# Mutating a minibinder against a glutaredoxin domain-containing protein

The target is a glutaredoxin domain-containing protein from Caudoviricetes.

Target sequence: MIHPQAVLYSNGSQESERAEQFLRSQNFEFTTYKLNHHFTQRAFEQEFGEDATYPQISIGSKHIGSLKETLQDLYLQRV

Starting binder: SPYDRFINILFEHYVHEYPLELLRVMDKMDEKEEKGLTKEEAIEIIKEVFGPKGEEIAKEVIKKYEKALSQ

Predicted complex (target, then binder):
């Protein structure tokens, strides 16, 4: 079964690394964008909100949010 | 760290069957990570969260972890 592509916005934190390992463990094809290499903190806050934390995950066209929110979306919300 | 080592095993082997438990494990491990999460604490969290299956799952996670170290 083909997974949709994922996008990870990372600041290099442990939680960002865990999100990357999760995506890899579940065989997602994904791209990691890194703070101050691909985007600025200002751009991140404009996109996700001033109180947004790292990481931010999108799967396909859906922005989900944190790693824990992504786990909830993928595995706990049914029907 | 013990957190990352055990959580990666849980992602790989248990997330489909026990996603709620995995989320609860992560919450509890996050709470202790600021003080320095020990291997023993991580194992106890897994036992606590998985309930009746906790002893069995903790044993399997430890076994997988030790096998990875021996390679």
């Amino acid at each position: 079964m083909i997974h949709p592509q994922a996008v990870l916005y990372s600041n290099g934190s442990q939680e960002s690394e865990r999100a990357e390992q999760f995506l890899r463990s579940q065989n997602f094809e994904f791209t990691t964008y890194k703070l101050n290499h691909h985007f600025t903190q200002r751009a991140f806050e404009q996109e996700f909100g001033e109180d947004a934390t790292y990481p931010q995950i999108s799967i396909g066209s859906k922005h989900i949010g944190s790693l824990k929110e992504t786990l909830q979306d993928l595995y706990l919300q049914r029907v | 760290s013990p957190y990352d080592r055990f959580i990666n095993i849980l992602f790989e082997h248990y997330v489909h069957e026990y996603p709620l438990e995995l989320l609860r494990v992560m919450d509890k491990m996050d709470e202790k990570e600021e003080k320095g999460l020990t291997k023993e604490e991580a194992i106890e969290i897994i036992k606590e969260v998985f309930g009746p299956k906790g002893e069995e799952i903790a044993k399997e996670v430890i076994k997988k972890y030790e096998k990875a170290l021996s390679q």

All structures and binding effects described here are predicted by computation, not measured in a laboratory.

## Tyrosine 3 to glutamine

Tyrosine 3 to glutamine, applied to the starting binder, yields a much looser predicted binder. In helix 1, Tyr3 rests against target Arg18, whereas glutamine finds no steady partner. Binder Met26 and Asp30 also lose contacts, so the ring may help seat this design as a whole.

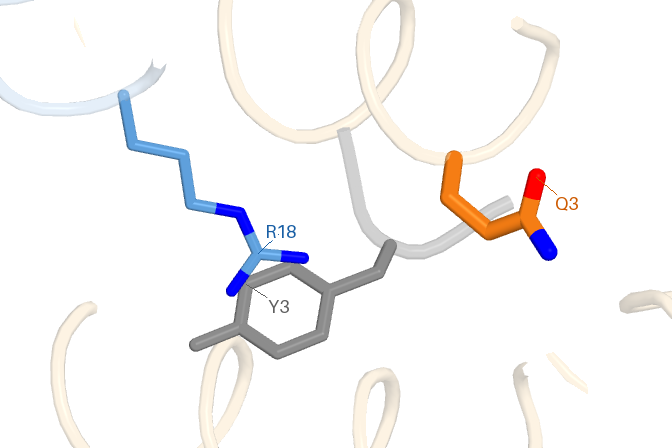
Tyrosine 3 to glutamine, with the old side chain in gray, the new one in orange and target Arg18 in blue. Throughout, dashed lines are the polar contacts of just the one model drawn; a bond that most other predictions lack is treated as absent in the text.

## Isoleucine 7 to leucine, aspartate 27 to asparagine, isoleucine 62 to valine

The variant combining isoleucine 7 to leucine, aspartate 27 to asparagine and isoleucine 62 to valine gains predicted affinity and becomes the running best. Leu7 reaches target Arg18, which Ile7 does not. In helix 2, Asn27 trades a salt bridge to target Lys68 for a hydrogen bond and packing. Position 62 stays out of contact.

Binder Asn8 gains hydrogen bonds to target Gln14 and Arg18, while binder Tyr3, Phe11 and Val15 give up contacts. No single mutation can be credited.

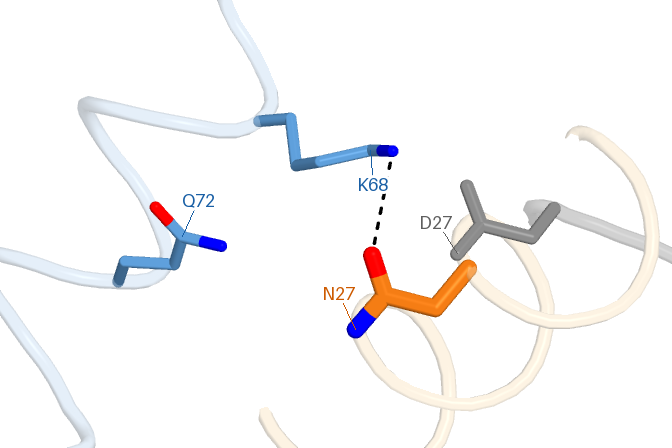
Aspartate 27 to asparagine, with target Lys68 and Gln72.

## Histidine 16 to alanine

With histidine 16 to alanine, predicted binding gets better, and the mutation is carried forward. His16, in helix 1, only grazes target Ser25 and Gln26, while Ala16 makes a backbone hydrogen bond to Gln26. A small side chain probably lets the main chain approach more closely.

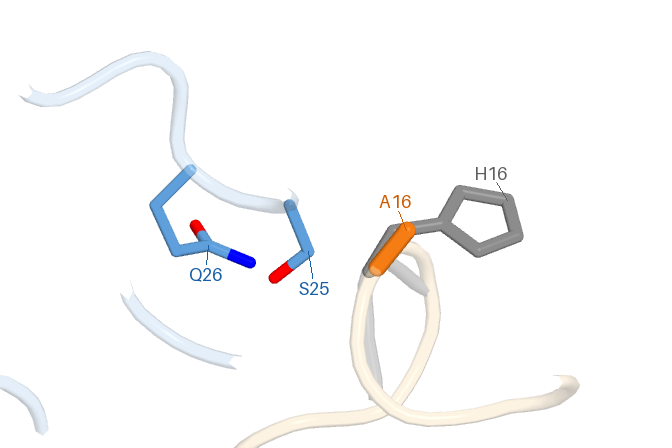
Histidine 16 to alanine, with target Ser25 and Gln26.

## Aspartate 4 to serine, alanine 16 to methionine, proline 19 to leucine

The design with aspartate 4 to serine, alanine 16 to methionine and proline 19 to leucine is predicted to perform far worse than the running best. Originally, Asp4 holds target Gln14 and Arg18, Ala16 bonds to target Gln26, and Pro19 lies against target Tyr75. The variant cannot be placed reliably, so its contacts offer no explanation.

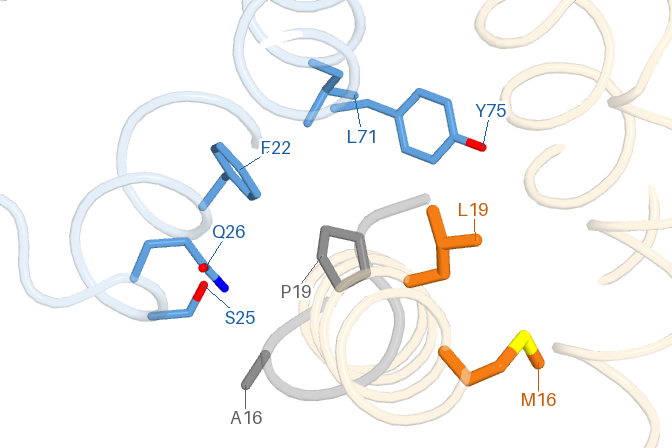
Proline 19 to leucine and alanine 16 to methionine, near target Phe22, Gln26 and Tyr75.

## Leucine 23 to asparagine

Once leucine 23 is changed to asparagine, the binder is expected to grip far more loosely than the running best. Leu23, in helix 2, nestles against target Leu71, Gln72 and Leu76. Asparagine only skims this area, probably because a polar amide is a poor partner for leucines.

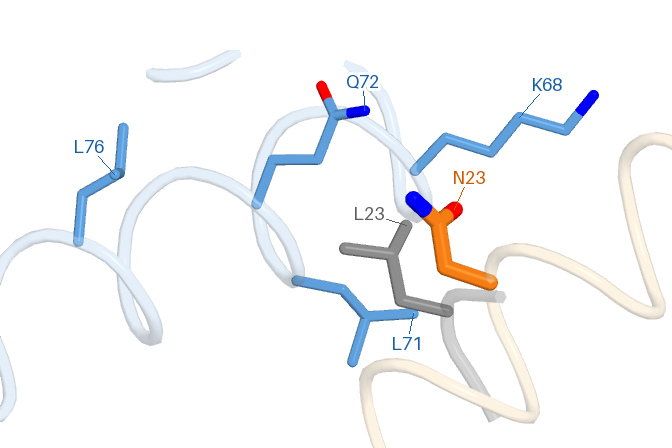
Leucine 23 to asparagine, with target Lys68, Leu71, Gln72 and Leu76.

## Asparagine 8 to glutamine

Asparagine 8 to glutamine yields a looser predicted binder. The hydrogen bonds from Asn8 to target Gln14 and Arg18 give way to glancing contacts, and binder Asp4 loses its bond to Gln14. The amide is unchanged, which suggests that the extra methylene puts it out of position.

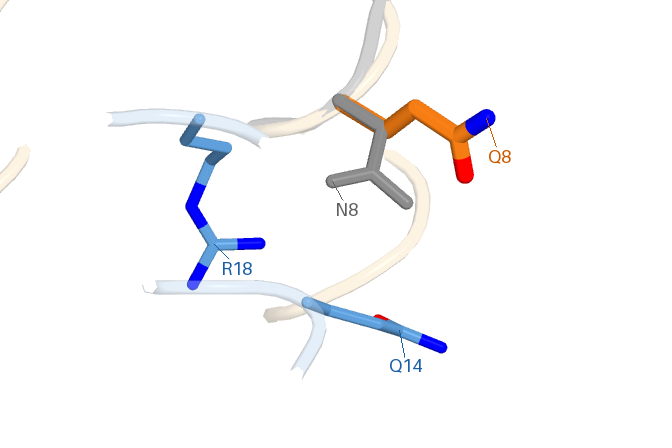
Asparagine 8 to glutamine, with target Gln14 and Arg18.

## Aspartate 4 to glutamate, glutamate 12 to aspartate, valine 15 to methionine

The variant with aspartate 4 to glutamate, glutamate 12 to aspartate and valine 15 to methionine shows a large loss in predicted affinity. Along helix 1 of the running best, Asp4 pairs with target Arg18, Glu12 brushes target Gln21, and Val15 meets target Phe22. Every charge is preserved, yet no dependable binding arrangement emerges, and the cause remains unresolved.

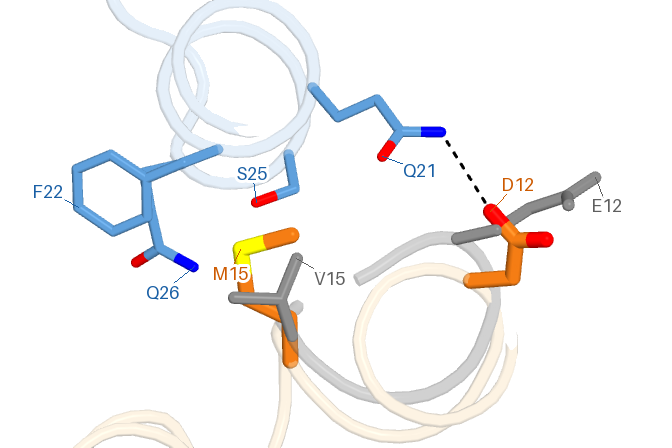
Valine 15 to methionine and glutamate 12 to aspartate, near target Gln21, Phe22, Ser25 and Gln26.

## Aspartate 4 to serine

With aspartate 4 to serine alone, predicted binding gets worse. Serine keeps a hydrogen bond to target Gln14 but loses the packing there and the salt bridge to target Arg18, so the negative charge probably matters. The loss is milder than when positions 16 and 19 also change, implying that those mutations add harm.

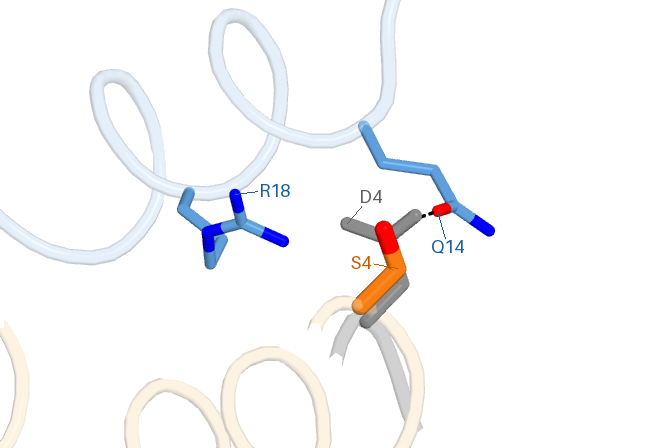
Aspartate 4 to serine, with target Gln14 and Arg18.

## Aspartate 30 to tyrosine

The aspartate 30 to tyrosine variant is predicted to perform far worse than the running best. Asp30, in helix 2, forms a salt bridge with target Lys68. The variant has no trustworthy modelled position, but the lost charge and the added bulk are both plausible causes.

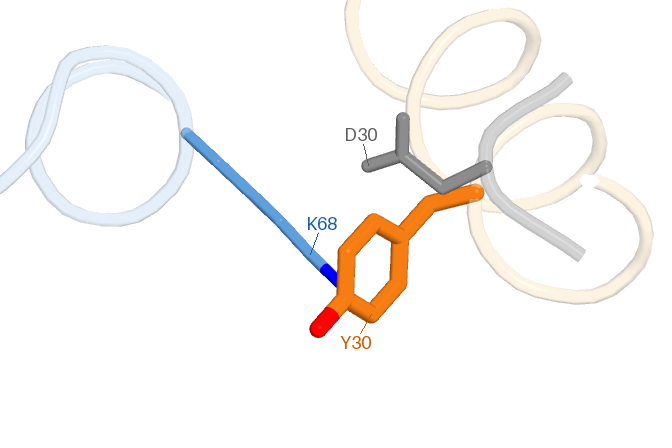
Aspartate 30 to tyrosine, with target Lys68.

## Proline 2 to threonine, leucine 7 to isoleucine, lysine 35 to glycine

Once proline 2 to threonine, leucine 7 to isoleucine and lysine 35 to glycine are made, the expected grip is far looser. Position 2 and loop position 35 have no steady target contact before or after, and Ile7 still meets target Arg18. Binder Asp4 loses its hydrogen bond to target Gln14, and binder Met26 leaves target Leu67. The effect may be indirect, and the contacts do not single out a mutation.

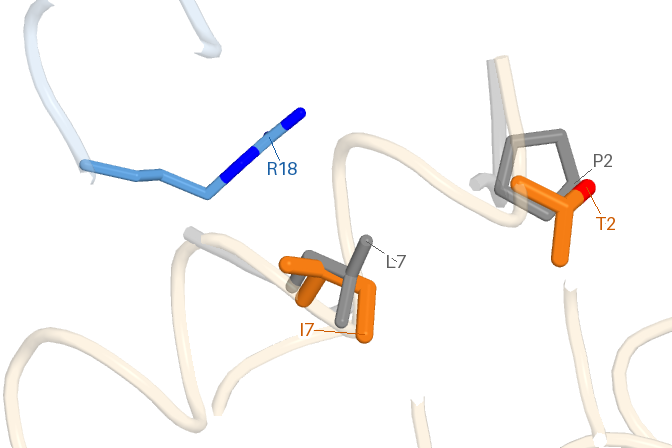
Leucine 7 to isoleucine and proline 2 to threonine, with target Arg18.

## Leucine 20 to methionine, leucine 23 to glutamine, asparagine 27 to aspartate

Leucine 20 to methionine, leucine 23 to glutamine and asparagine 27 to aspartate together yield a much looser predicted binder. Position 20 shifts from target Leu76 to Tyr75, Gln23 keeps target Leu71 and Gln72 but loses Leu76, and Asp27 restores the salt bridge to target Lys68. Polarity at position 23 may again be costly, though this design does not isolate it.

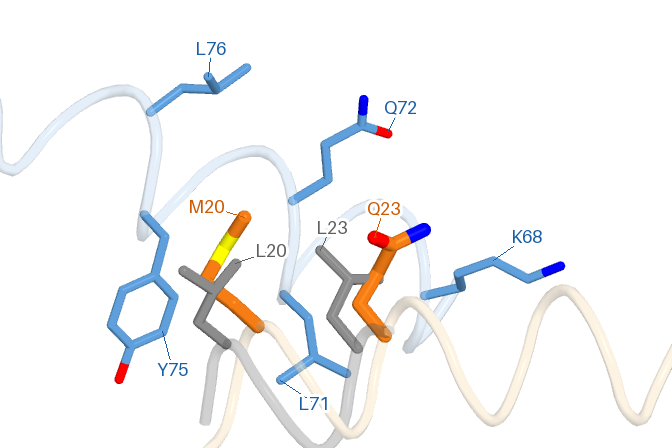
Leucine 23 to glutamine and leucine 20 to methionine, near target Leu71, Gln72, Tyr75 and Leu76.

## Phenylalanine 11 to aspartate, proline 19 to alanine, aspartate 30 to threonine

The variant with phenylalanine 11 to aspartate, proline 19 to alanine and aspartate 30 to threonine shows a large loss in computed affinity. Phe11, in helix 1, sits against target Arg18, Phe22 and Leu67, while Pro19 meets target Tyr75 and Asp30 pairs with target Lys68. No convincing complex is found for the variant. Lost nonpolar packing and the missing salt bridge could each contribute.

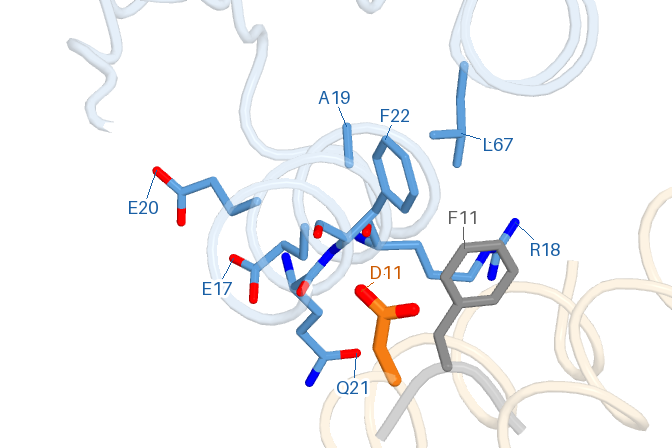
Phenylalanine 11 to aspartate, overlaid on the earlier design's pose, near target Arg18, Phe22 and Leu67.

## Proline 19 to phenylalanine, leucine 20 to isoleucine, asparagine 27 to phenylalanine

With proline 19 to phenylalanine, leucine 20 to isoleucine and asparagine 27 to phenylalanine, predicted binding gets much worse. The original helix 2 residues touch target Tyr75, Leu76 and Lys68, respectively. The new rings may crowd the interface, but the variant's placement is too uncertain to tell.

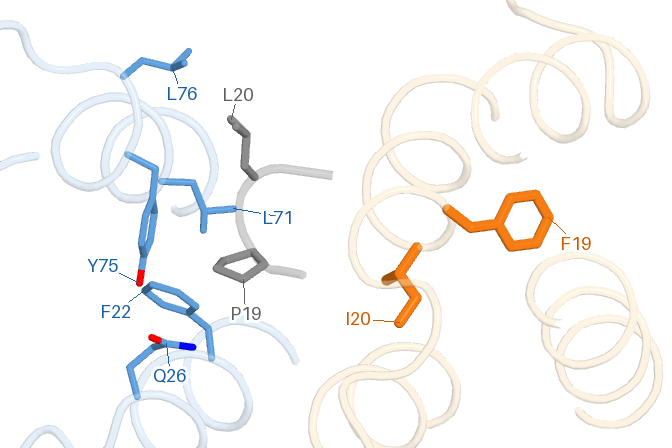
Proline 19 to phenylalanine and leucine 20 to isoleucine, overlaid on the earlier design's pose, near target Phe22, Tyr75 and Leu76.

## Leucine 20 to phenylalanine

The leucine 20 to phenylalanine variant is predicted to perform better than the running best, and replaces it. Where Leu20 touches target Leu76, Phe20 lies against target Leu74, Tyr75 and Arg78. Binder Pro19 meanwhile moves from target Tyr75 to Phe22. The broad ring probably covers this partly nonpolar surface more fully.

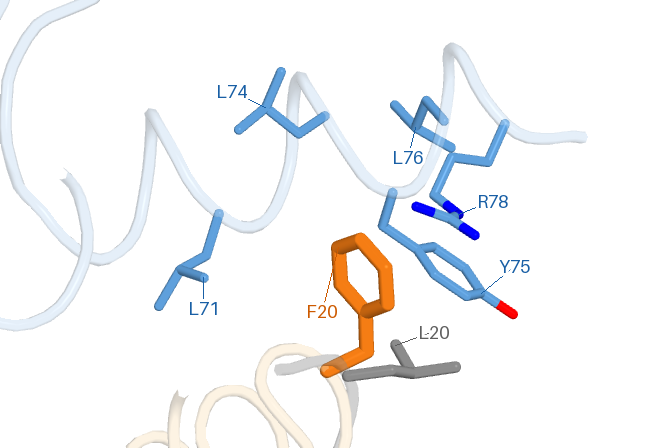
Leucine 20 to phenylalanine, near target Leu74, Tyr75, Leu76 and Arg78.

## Valine 15 to threonine

Once valine 15 is changed to threonine, the binder is expected to grip more loosely than the running best. Thr15 keeps the backbone hydrogen bond to target Gln26 but loses contact with target Phe22, as does binder Pro19. Valine and threonine are similar in shape, so the likely cause is a hydroxyl replacing a methyl beside the aromatic ring.

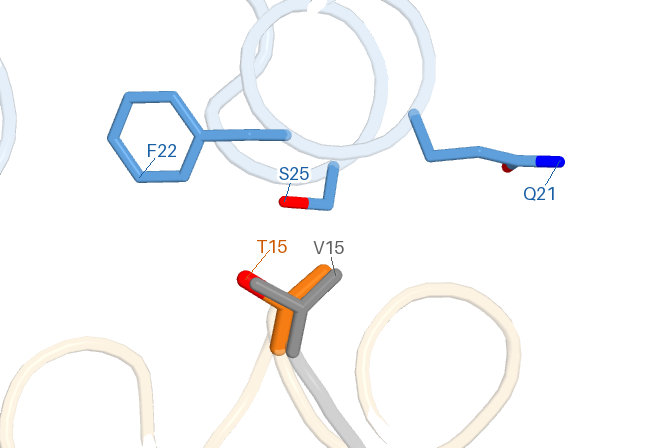
Valine 15 to threonine, with target Gln21, Phe22 and Ser25.

## Alanine 16 to asparagine

Alanine 16 to asparagine yields a looser predicted binder. The backbone hydrogen bond to target Gln26 disappears, and Asn16, like histidine before it, only brushes target Ser25 and Gln26. This again suggests that small size counts for more here than a polar group.

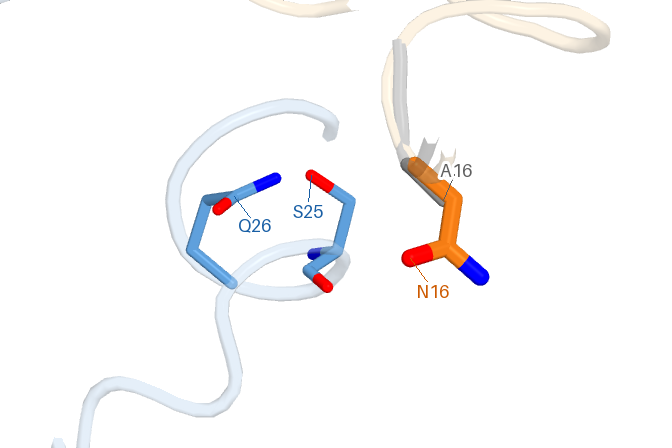
Alanine 16 to asparagine, with target Ser25 and Gln26.

## Glutamate 12 to methionine, valine 15 to leucine, methionine 26 to glutamine

The variant with glutamate 12 to methionine, valine 15 to leucine and methionine 26 to glutamine shows a large loss in predicted affinity. In the running best, Glu12 hardly reaches target Gln21, Val15 engages target Phe22 and Gln26, and Met26 lies along target Leu67 and Lys68. The variant cannot be positioned with confidence, so bulk at 15 and polarity at 26 remain only possible causes.

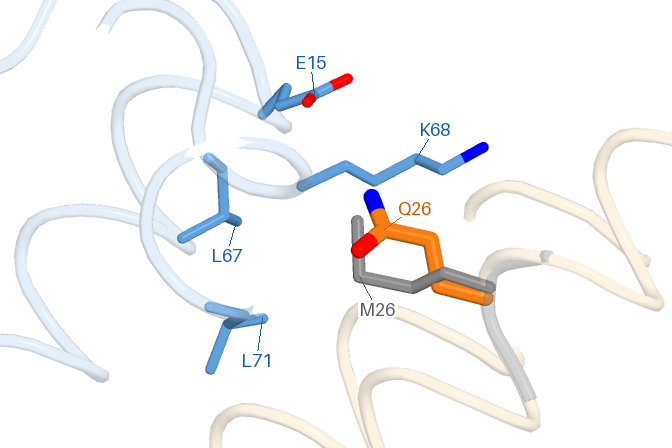
Methionine 26 to glutamine, overlaid on the earlier design's pose, near target Glu15, Leu67, Lys68 and Leu71.

## The mutations carried forward

The best design overall carries isoleucine 7 to leucine, histidine 16 to alanine, leucine 20 to phenylalanine, aspartate 27 to asparagine and isoleucine 62 to valine. It is predicted to bind far better than the starting binder, with a confidently modelled interface.

Final binder: SPYDRFLNILFEHYVAEYPFELLRVMNKMDEKEEKGLTKEEAIEIIKEVFGPKGEEIAKEVVKKYEKALSQ

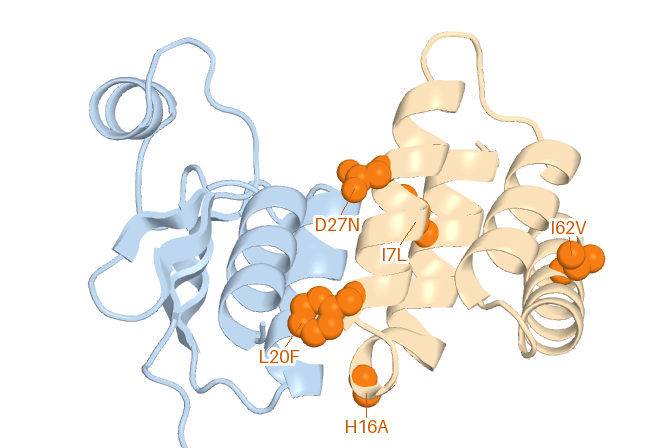
The final complex, with the target in pale blue, the binder in pale orange and the side chains that differ from the start as orange spheres.

## What this target wants from a binder

The predictions favor two helices that present a nonpolar patch bordered by polar contacts. Binder Phe11, Val15 and Pro19 gather around target Phe22, while binder Leu23 and Met26 cover target Leu71 and Leu67, respectively. An aromatic ring at binder position 20 extends the patch to target Leu74, Tyr75 and Arg78.

At the border, they favor aspartate at binder positions 4 and 30, facing target Arg18 and Lys68, and the short amide of Asn8 facing target Gln14 and Arg18. Position 16 does best with a small alanine beside target Gln26. Binder Leu7 and Asn27 also make contacts, although their benefit is seen only in combination.

The predictions argue against polar replacements at binder positions 15 and 23, larger side chains at 8 and 16, and giving up the charge at 4 or 30.